The target is the T9SS type A sorting domain-containing protein from an Aerophobetes bacterium.

Target sequence: MRADLKVGLPAVAPALESLIVYPNPFKAAAGHSYITFEALTKEVTIRIFTLSGELVRKVELPFQYSWNWDLKNEQGEDVARGIYLYLVTNEAGEMRRGKIAVL

Starting nanobody, with both chains numbered sequentially from the first residue shown: QVQLVESGGGVVQTGDSLMLSCTVSGHISNIDALGWFRQTPRKQREFVAAIERSTDSTIYGNSVKGRFTVSRDNAKNMVYLRMNSLKPEDTAVYFCAVSYWSGEYLRTPDMYQYWGQGTQVTVSS

Co-folded model of the target and the binder:
């Protein structure tokens, strides 16, 4: 894809291997407002869970390079401080997972 | 995208054995585990059993431990549930599912990303 840098550059990443999730830890006291999931491919689903495995937030992103998590659950409530799991998958069968600390 | 199809359900008598099968297809290379759940009307899905793809390590729900066995066939991308000593309380719709997670997370339905349509098992007195 190097030859495409001027014209025809994809609006999304070609693969999830470049996924970055930041800031981690998230620190409200440091002025952080959201956690960014960046370098997404097309047709991504992002799931966020509590450490016990309960779903906190699910979003489906058909064509978007990044997504900002505002630290709210499915009910629009602020999440508690703690460790959260994330799972990022796409329709091509790629997957990335990790942990986020919310302070 | 992953597709799951359960088979082998039916009507049996108390004390009988039955084996359920689940065929898994699609983009499965990153799947870490396969599991079985069951559901009766008006209840949440109950964890039955799970098996990890890389280790063949198994986990069982308390109500079925010692009676049910989960296994898999790597070459055929299939998972099985052998149910021995069936009781009327085992009557339910049985679902297979797949997860990108492992260990104790496999007891939690939210940690499974793809589900089959289910197969009915009915155990008569």
């Amino acid at each position: 894809m190097r030859a495409d840098l001027k014209v025809g550059l994809p609006a999304v990443a070609p693969a999830l291997e470049s996924l970055i999730v930041y800031p981690n830890p998230f620190k409200a006291a440091a002025g952080h407002s959201y956690i960014t999931f960046e370098a997404l491919t097309k047709e991504v689903t992002i799931r966020i869970f509590t450490l016990s495995g309960e779903l906190v937030r699910k979003v489906e992103l058909p064509f978007q390079y990044s997504w900002n998590w505002d630290l709210k659950n499915e009910q629009g409530e602020d999440v508690a401080r703690g460790i959260y799991l994330y799972l990022v998958t796409n329709e091509a069968g790629e997957m990335r997972r990790g942990k986020i600390a919310v302070l | 995208q992953v597709q799951l199809v359960e088979s082998g359900g039916g009507v049996v008598q108390t004390g009988d054995s039955l084996m359920l099968s689940c065929t898994v297809s699609g983009h499965i290379s990153n799947i870490d585990a396969l599991g079985w759940f069951r559901q009766t009307p008006r209840k949440q899905r109950e964890f039955v059993a799970a098996i990890e793809r890389s280790t063949d390590s198994t986990i069982y729900g308390n109500s079925v431990k010692g009676r049910f066995t989960v296994s898999r066939d790597n070459a055929k991308n299939m998972v099985y549930l052998r149910m021995n000593s069936l009781k009327p309380e085992d009557t339910a719709v049985y679902f297979c599912a797949v997860s990108y997670w492992s260990g104790e997370y496999l007891r939690t339905p939210d940690m499974y990303q793809y589900w089959g349509q289910g197969t009915q098992v009915t155990v008569s007195s």

The structures and binding outcomes described here are all computed predictions; none has been measured.

The first variant combines three mutations in the nanobody: Asp32→Tyr, Tyr105→Glu and Asp110→Ser. Its predicted affinity is far lower than that of the starting design, which is kept. In the starting design, Asp32, in the first binding loop (CDR1), forms a salt bridge with the target's Arg97. Tyr105, in the third loop (CDR3), lies against Leu51, Ser52, Gly53 and Leu85, and its side chain hydrogen-bonds to the backbone of Leu51. Asp110, also in CDR3, touches Leu55 and hydrogen-bonds to its backbone. None of the three replacements has a reliable predicted position. A likely reason for the loss is that the variant gives up both a charge pair and an aromatic contact, though the mutations cannot be judged separately.

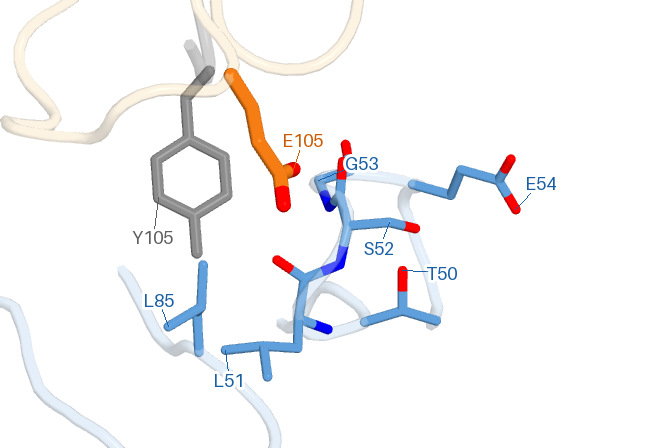
Tyr105→Glu laid onto the earlier design's pose, with the old side chain in gray, the new one in orange and target residues including Leu51, Ser52 and Leu85 in blue. Here and below, any dashes link polar atoms that lie close in one sampled model; the text goes by what most predictions agree on, which may be fewer bonds.

The next variant carries Tyr100→Lys and Tyr105→Phe, both in CDR3. It is expected to reduce affinity severely, so the starting design remains the best so far. Tyr100 rests on the target's Leu87, Thr89 and Met95, while its backbone hydrogen-bonds to Arg97. Lysine replaces the aromatic ring with a flexible positive chain, which probably suits this partly greasy, arginine-flanked surface poorly. Phe105 keeps a ring but lacks the hydroxyl that tyrosine offers to the Leu51 backbone. Neither new side chain is placed with confidence, and their effects remain entangled.

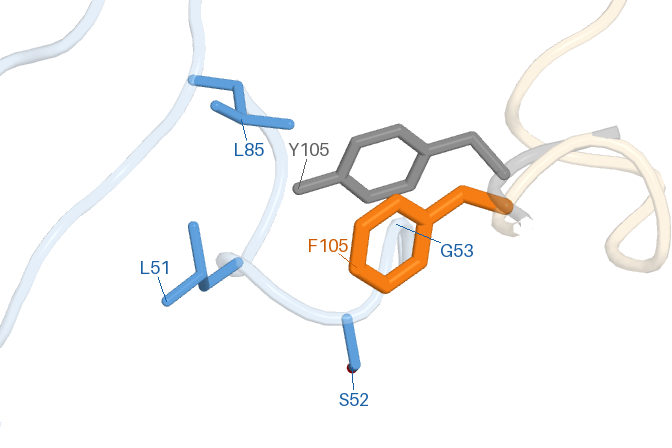
Tyr105→Phe laid onto the earlier design's pose, beside the target's Leu51, Ser52, Gly53 and Leu85.

Asp32→Asn, Tyr105→Leu and Thr108→Leu come together in another variant of the starting design. Predicted affinity is again far lower, and the variant is set aside. Asn32 is close to aspartate in size but has no charge with which to pair with Arg97. Leu105 has neither the ring nor the hydroxyl of tyrosine. Thr108, in CDR3, makes only marginal contact with Ser52 and Gly53 to begin with. The model gives no trustworthy position for any of the replacements; losing the charge and the aromatic ring is a plausible cause, but the share of each is unknown.

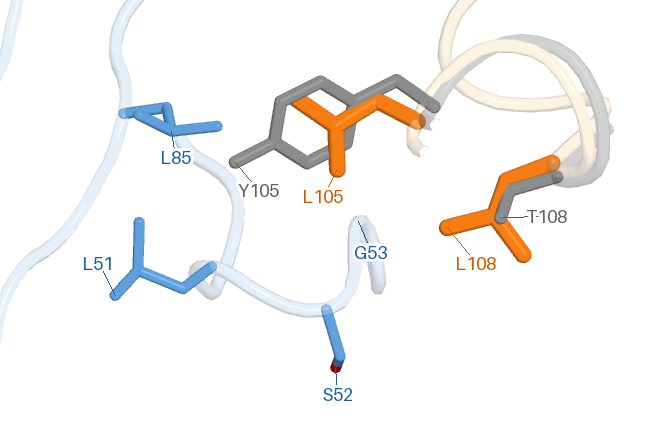
Tyr105→Leu and Thr108→Leu near the target's Leu51, Ser52, Gly53 and Leu85.

Three mutations, His27→Ile, Tyr100→Arg and Tyr105→Gln, make up the following variant. The model expects them to reduce affinity sharply, and the starting design stands. His27, in CDR1, touches the target's Ala92 and Gly93, and its side chain hydrogen-bonds to the backbone of Glu91; isoleucine cannot make such a bond. Arg100 brings positive charge close to Arg97, and Gln105 is polar but not aromatic. With all three placements uncertain, the most that can be inferred is that losing two aromatic rings from CDR3 is costly in this combination.

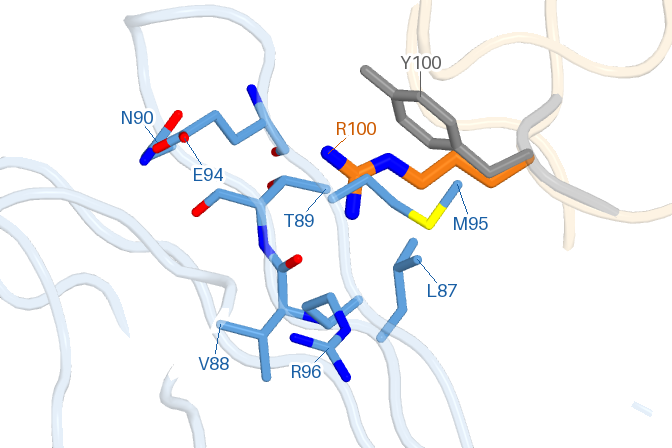
Tyr100→Arg laid onto the earlier design's pose, near target residues including Leu87, Thr89, Met95 and Arg96.

Asn30→Gly, Asp32→Glu and Gln113→Met are tried together next. Predicted affinity is lower, by a plain margin rather than a drastic one, and the starting design is still the best so far. Asn30, in CDR1, sits by the target's Met95 and uses its side chain to hydrogen-bond to the backbone of Gly93. Glycine has no side chain to do either job, which may account for part of the loss. Glu32 preserves the negative charge facing Arg97, while Met113 replaces a polar CDR3 residue that touches Arg47 and Leu87. No new contact is predicted reliably, so the blame cannot be divided.

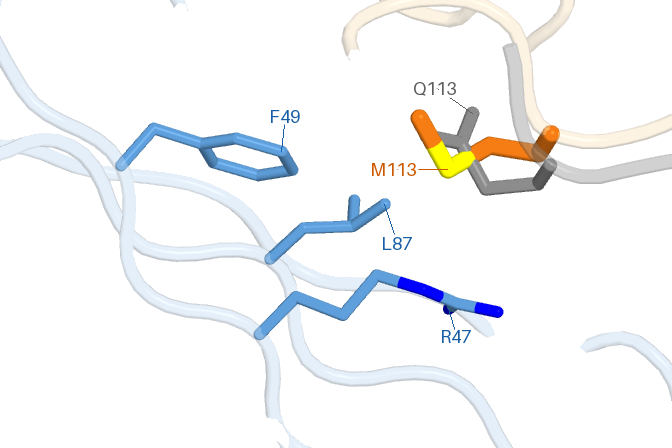
Gln113→Met near the target's Arg47, Phe49 and Leu87.

His27→Phe and Asn30→Asp, both in CDR1, form the next variant. Predicted affinity is higher, and this variant becomes the best design so far. The contacts do not readily explain the gain. Phe27 still lies against Gly93 but loses the contact with Ala92 and the hydrogen bond to Glu91; Asp30 stays beside Met95 but loses the hydrogen bond to Gly93. An aromatic, nonpolar side chain may simply suit the surface around Gly93 better than histidine does. Because the two mutations arrive together, either could be responsible.

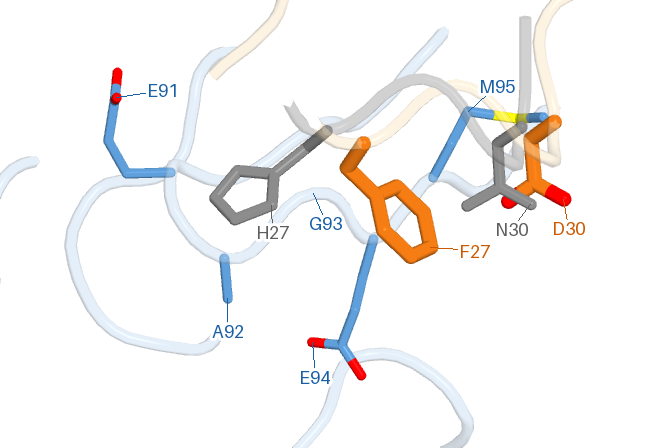
His27→Phe and Asn30→Asp facing the target's Glu91, Ala92, Gly93 and Met95.

Built on that design, a variant with Trp101→Phe and Tyr105→Leu, both in CDR3, has lower predicted affinity and is not carried forward. Here the new contacts can be read. Trp101 lies across the target's Phe49, Leu85 and Arg97; Phe101 keeps Phe49 and Arg97 and exchanges Leu85 for Leu87. Leu105 retains only Ser52, losing Leu51, Gly53, Leu85 and the hydrogen bond to the Leu51 backbone. Thr108 gains a contact with Gly53. The thinner contact at position 105 is the more visible change, and a small nonpolar chain in place of tyrosine plausibly explains it, although the smaller ring at 101 may contribute.

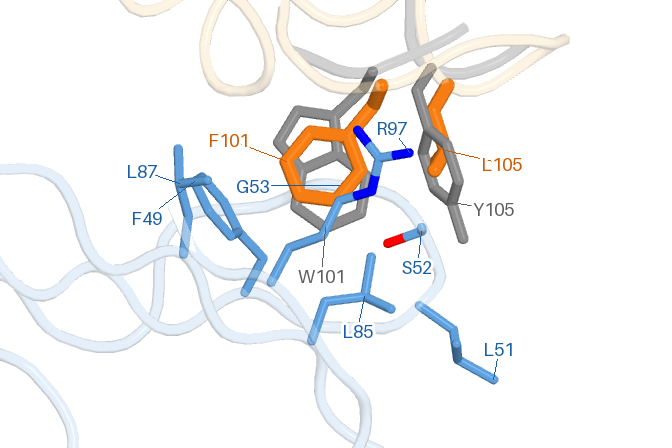
Trp101→Phe and Tyr105→Leu near target residues including Phe49, Ser52, Leu85 and Arg97.

Phe27→Leu and Tyr100→Asp are then introduced into the best design so far. The pair is expected to reduce affinity by a large margin and is rejected. Leu27 is still nonpolar but no longer aromatic, while Asp100 puts a short, charged group where tyrosine's ring meets Leu87, Thr89 and Met95. Although aspartate could in principle attract the nearby Arg97, it offers little to the nonpolar residues, which may be why it does not rescue the variant. Neither replacement has a dependable pose.

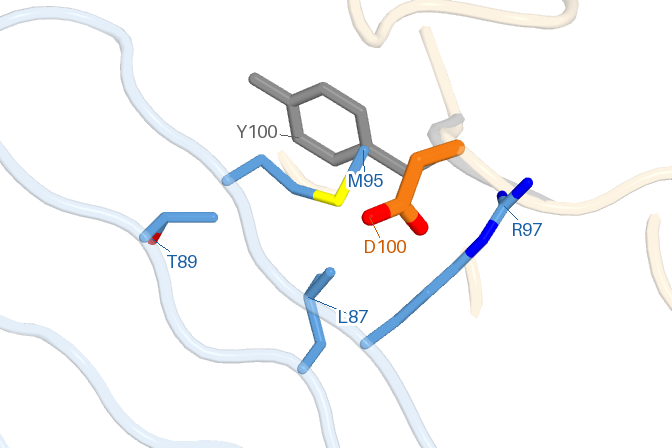
Tyr100→Asp laid onto the earlier design's pose, with the target's Leu87, Thr89, Met95 and Arg97.

Phe27→Tyr, Tyr105→Trp and Asp110→Met make another triple variant. Its predicted affinity is much lower, leaving the best design so far unchanged. Tyr27 adds a hydroxyl to the ring beside Gly93. Trp105 remains aromatic but is bulkier than tyrosine and lacks its hydroxyl. Met110 removes the charged side chain that hydrogen-bonds to the Leu55 backbone. The new arrangement is unresolved; poor fit at 105 and lost polarity at 110 are reasonable suspects, but not separable ones.

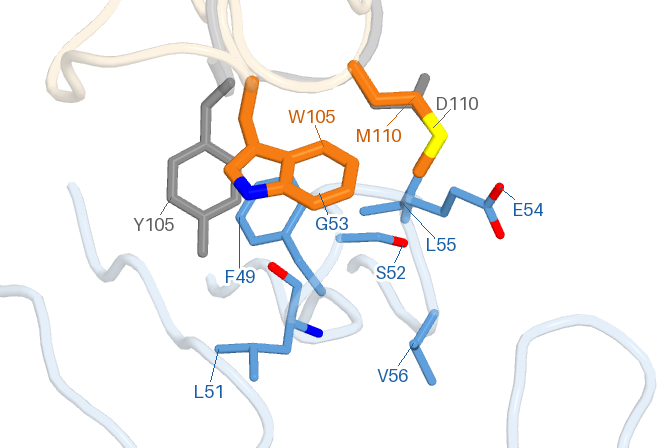
Tyr105→Trp and Asp110→Met laid onto the earlier design's pose, near target residues including Leu51, Ser52, Gly53 and Leu55.

A single mutation, Tyr100→Trp, gives a cleaner test. Predicted affinity falls steeply, and tyrosine is retained. Since nothing else changes, the loss belongs to this substitution. Tyr100 contacts Leu87, Thr89 and Met95, with its backbone hydrogen-bonded to Arg97; Trp100 has no confidently predicted contacts. Aromaticity alone is evidently not enough for the model here, and tryptophan's larger size is a likely obstacle.

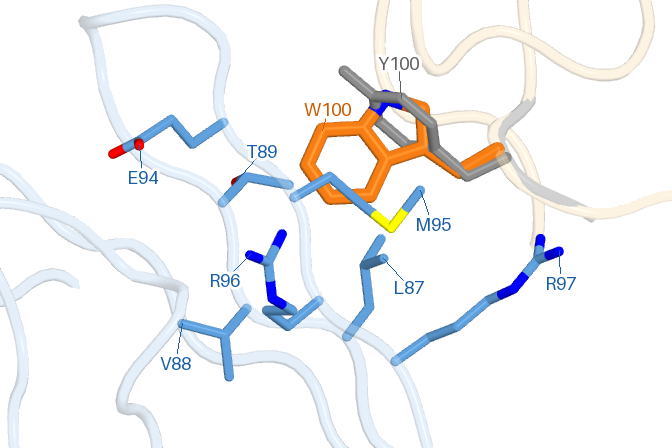
Tyr100→Trp laid onto the earlier design's pose, near target residues including Leu87, Thr89, Met95 and Arg97.

The variant with Phe27→Met, Asp30→Leu and Tyr105→Met is also expected to reduce affinity greatly, and it is discarded. Each replacement is nonpolar and nonaromatic. Together they remove the ring at Gly93, the charge beside Met95, and the tyrosine that both covers Leu51, Ser52, Gly53 and Leu85 and hydrogen-bonds to the Leu51 backbone. Greasy character alone probably does not replace these features, but the model settles on no clear new contacts and the three effects stay mixed.

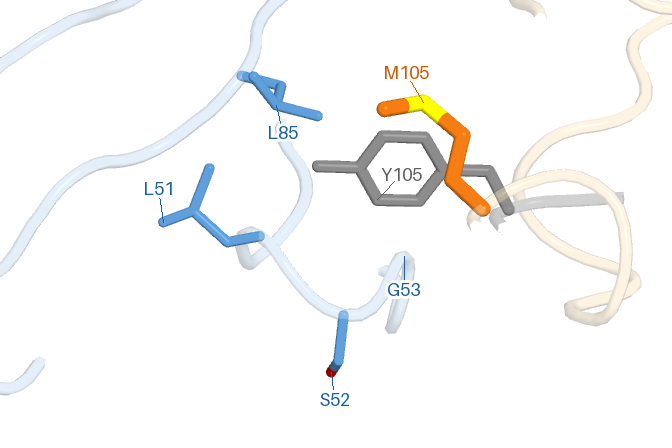
Tyr105→Met near the target's Leu51, Ser52, Gly53 and Leu85.

Asp30→Glu, Tyr100→Ser and Tyr105→Val follow as a group. Predicted affinity is far lower, so the best design so far does not change. Glu30 keeps the negative charge beside Met95 on a longer chain. The CDR3 changes are more drastic: serine and valine are both much smaller than tyrosine, and neither has a ring. Loss of aromatic surface at two positions is the likeliest reason, though the positions of all three new side chains are uncertain.

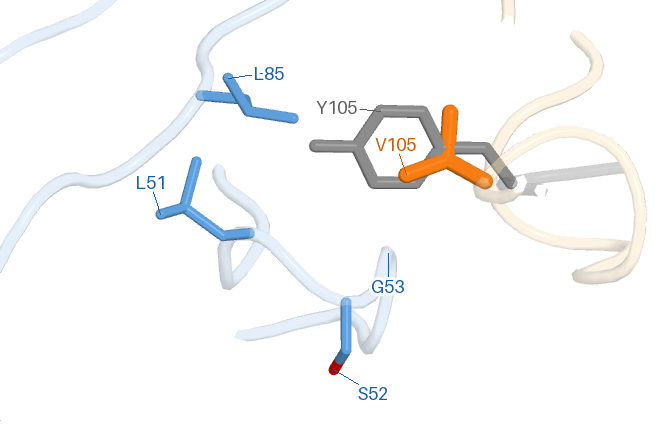
Tyr105→Val near the target's Leu51, Ser52, Gly53 and Leu85.

Asp32→Glu, Thr108→Arg and Gln113→Val are combined in the next variant. Predicted affinity is higher, and the variant becomes the best design so far. Glu32 maintains the salt bridge with Arg97. Arg108 turns a marginal contact into a substantial one: it touches Ser52 and Gly53, hydrogen-bonds to the backbone of Ser52 and forms a salt bridge with the target's Glu54. Val113 keeps Arg47 but gives up Leu87. Elsewhere, Gln1, in the framework, gains a backbone hydrogen bond with Glu91, while Trp101 loses Phe49. The new opposite-charge pair at Arg108 is the most plausible source of the improvement, but it is not isolated from the other mutations.

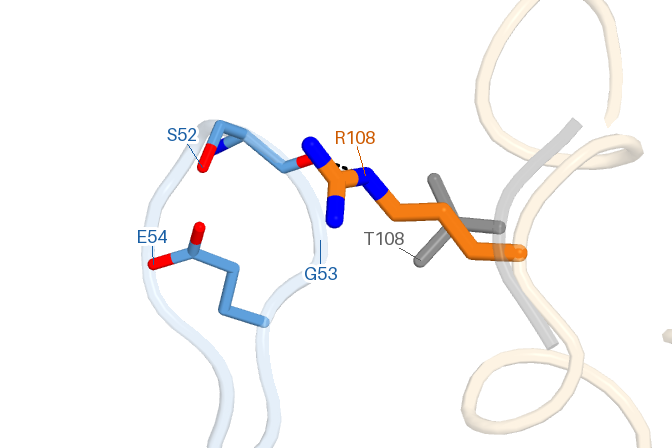
Thr108→Arg facing the target's Ser52, Gly53 and Glu54.

On this new background, Phe27→Tyr, Asp110→Tyr and Val113→Met are tested together. The combination is expected to lower affinity drastically and is dropped. Before the change, Phe27 touches Ala92 and Gly93, Asp110 touches Leu55, and Val113 touches Arg47. Tyr110 is far larger than aspartate and uncharged, so crowding near Leu55 is one possible reason. None of the new side chains is placed reliably, and the contacts cannot show which mutation matters most.

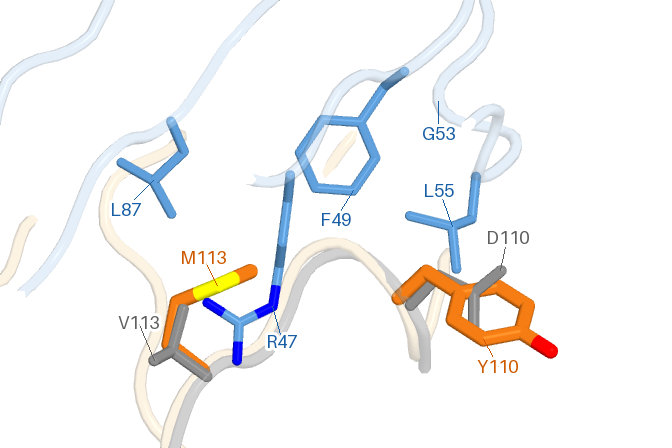
Asp110→Tyr and Val113→Met near target residues including Arg47, Phe49, Leu55 and Leu87.

Phe27→Ile, Tyr100→Ile and Tyr105→Trp form a further variant, whose predicted affinity is again far lower; the best design so far is kept. Isoleucine removes the ring both at Gly93 and at the Leu87 and Met95 surface. Trp105 substitutes a larger ring without the hydroxyl that reaches the Leu51 backbone. The probable problem is a mismatch of shape and aromaticity, spread over three positions whose new contacts are unresolved.

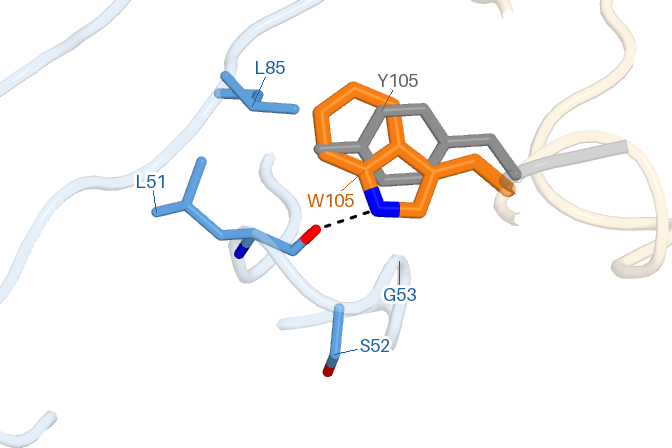
Tyr105→Trp near the target's Leu51, Ser52, Gly53 and Leu85.

Pro109→Glu, alone in CDR3, leaves predicted affinity essentially unchanged, and the best design so far retains proline. Neither residue has a steady contact with the target, which fits the neutral result. The one recorded difference is remote: Gln1 no longer rests against Glu91. By itself, that loss appears to matter little in the model.

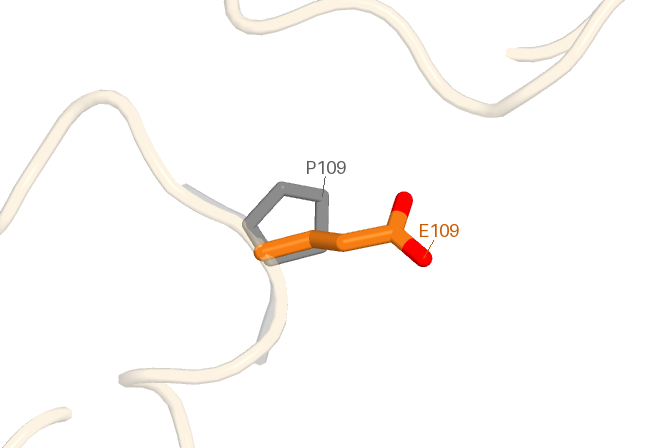
Pro109→Glu, with no target residue close enough to be drawn.

Leu106→Ala, also a single CDR3 mutation, is expected to enhance affinity and gives a new best design so far. Yet position 106 has no steady target contact before or after. The differences lie elsewhere: Trp101 regains Phe49 and adds Leu87, while Gln1 loses its backbone hydrogen bond with Glu91 and Arg108 loses Gly53. The smaller alanine may let CDR3 settle so that Trp101 meets the target more fully, but this is an indirect inference.

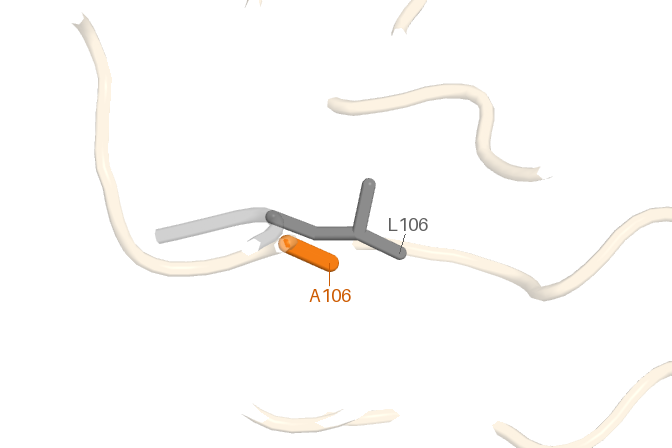
Leu106→Ala, with no target residue close enough to be drawn.

Glu32→Phe, made alone in CDR1, lowers predicted affinity, so glutamate stays. Phe32 still lies against Arg97, but it cannot form the salt bridge that Glu32 makes there. Arg108 regains its contact with Gly53, evidently without making up the difference. Loss of the opposite charge is the straightforward explanation.

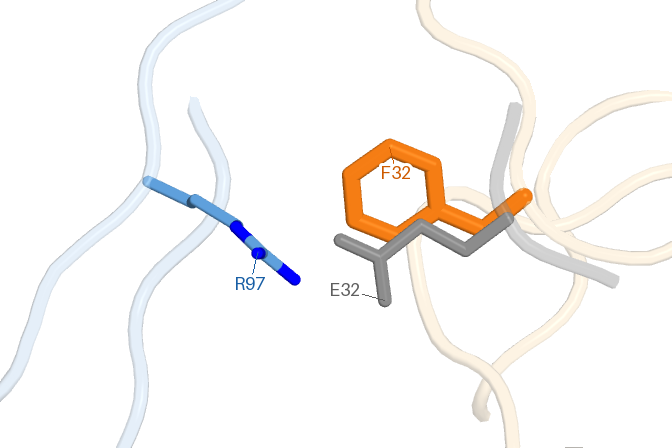
Glu32→Phe beside the target's Arg97.

The overall best is therefore the design that gains Leu106→Ala on top of Phe27, Asp30, Glu32, Arg108 and Val113. Its predicted affinity is far higher than that of the starting design.

Final nanobody sequence: QVQLVESGGGVVQTGDSLMLSCTVSGFISDIEALGWFRQTPRKQREFVAAIERSTDSTIYGNSVKGRFTVSRDNAKNMVYLRMNSLKPEDTAVYFCAVSYWSGEYARRPDMYVYWGQGTQVTVSS

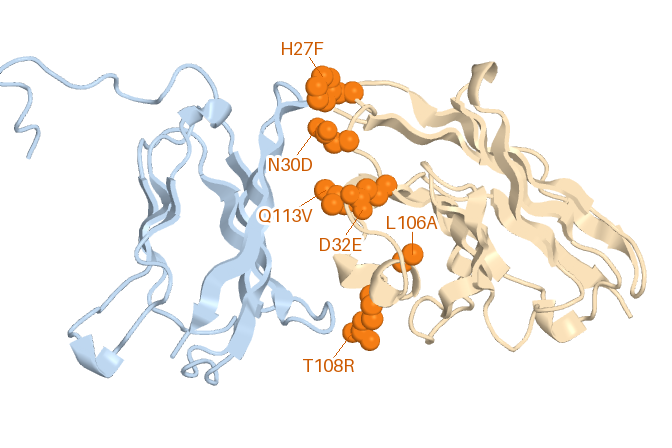
The whole final complex, with the target in pale blue, the nanobody in pale orange and the side chains that differ from the start as orange spheres.

For this target, the predictions favor a binder that combines well-fitted aromatic residues with a few properly placed charges. Tyrosine at 100 is the best-supported choice: it meets Leu87 and Met95, and even tryptophan alone is predicted to be much worse. Lysine, arginine, aspartate, serine and isoleucine also appear only in losing combinations. Tyrosine at 105 covers Leu51, Ser52, Gly53 and Leu85 and hydrogen-bonds to the Leu51 backbone. Every replacement tried there accompanies a loss, though never in isolation. Trp101 spans Phe49, Leu85, Leu87 and Arg97, and is best kept broad and aromatic, on thinner evidence.

Arg97 calls for a negative partner at 32: glutamate serves in the final design, and its replacement by phenylalanine alone is unfavorable. Glu54 offers a matching opportunity for arginine at 108, although that benefit is not isolated. Phenylalanine at 27 and aspartate at 30 are favored as a pair, while Asp110 is prudent to keep for its contact with Leu55 and its hydrogen bond to that residue's backbone. At 113, valine is compatible with improvement, whereas methionine appears only in losing combinations. The predictions therefore advise against stripping rings from 100 or 105, enlarging Tyr100, or removing the negative charge at 32. They also suggest looking beyond direct contacts, since trimming Leu106 to alanine helps without touching the target.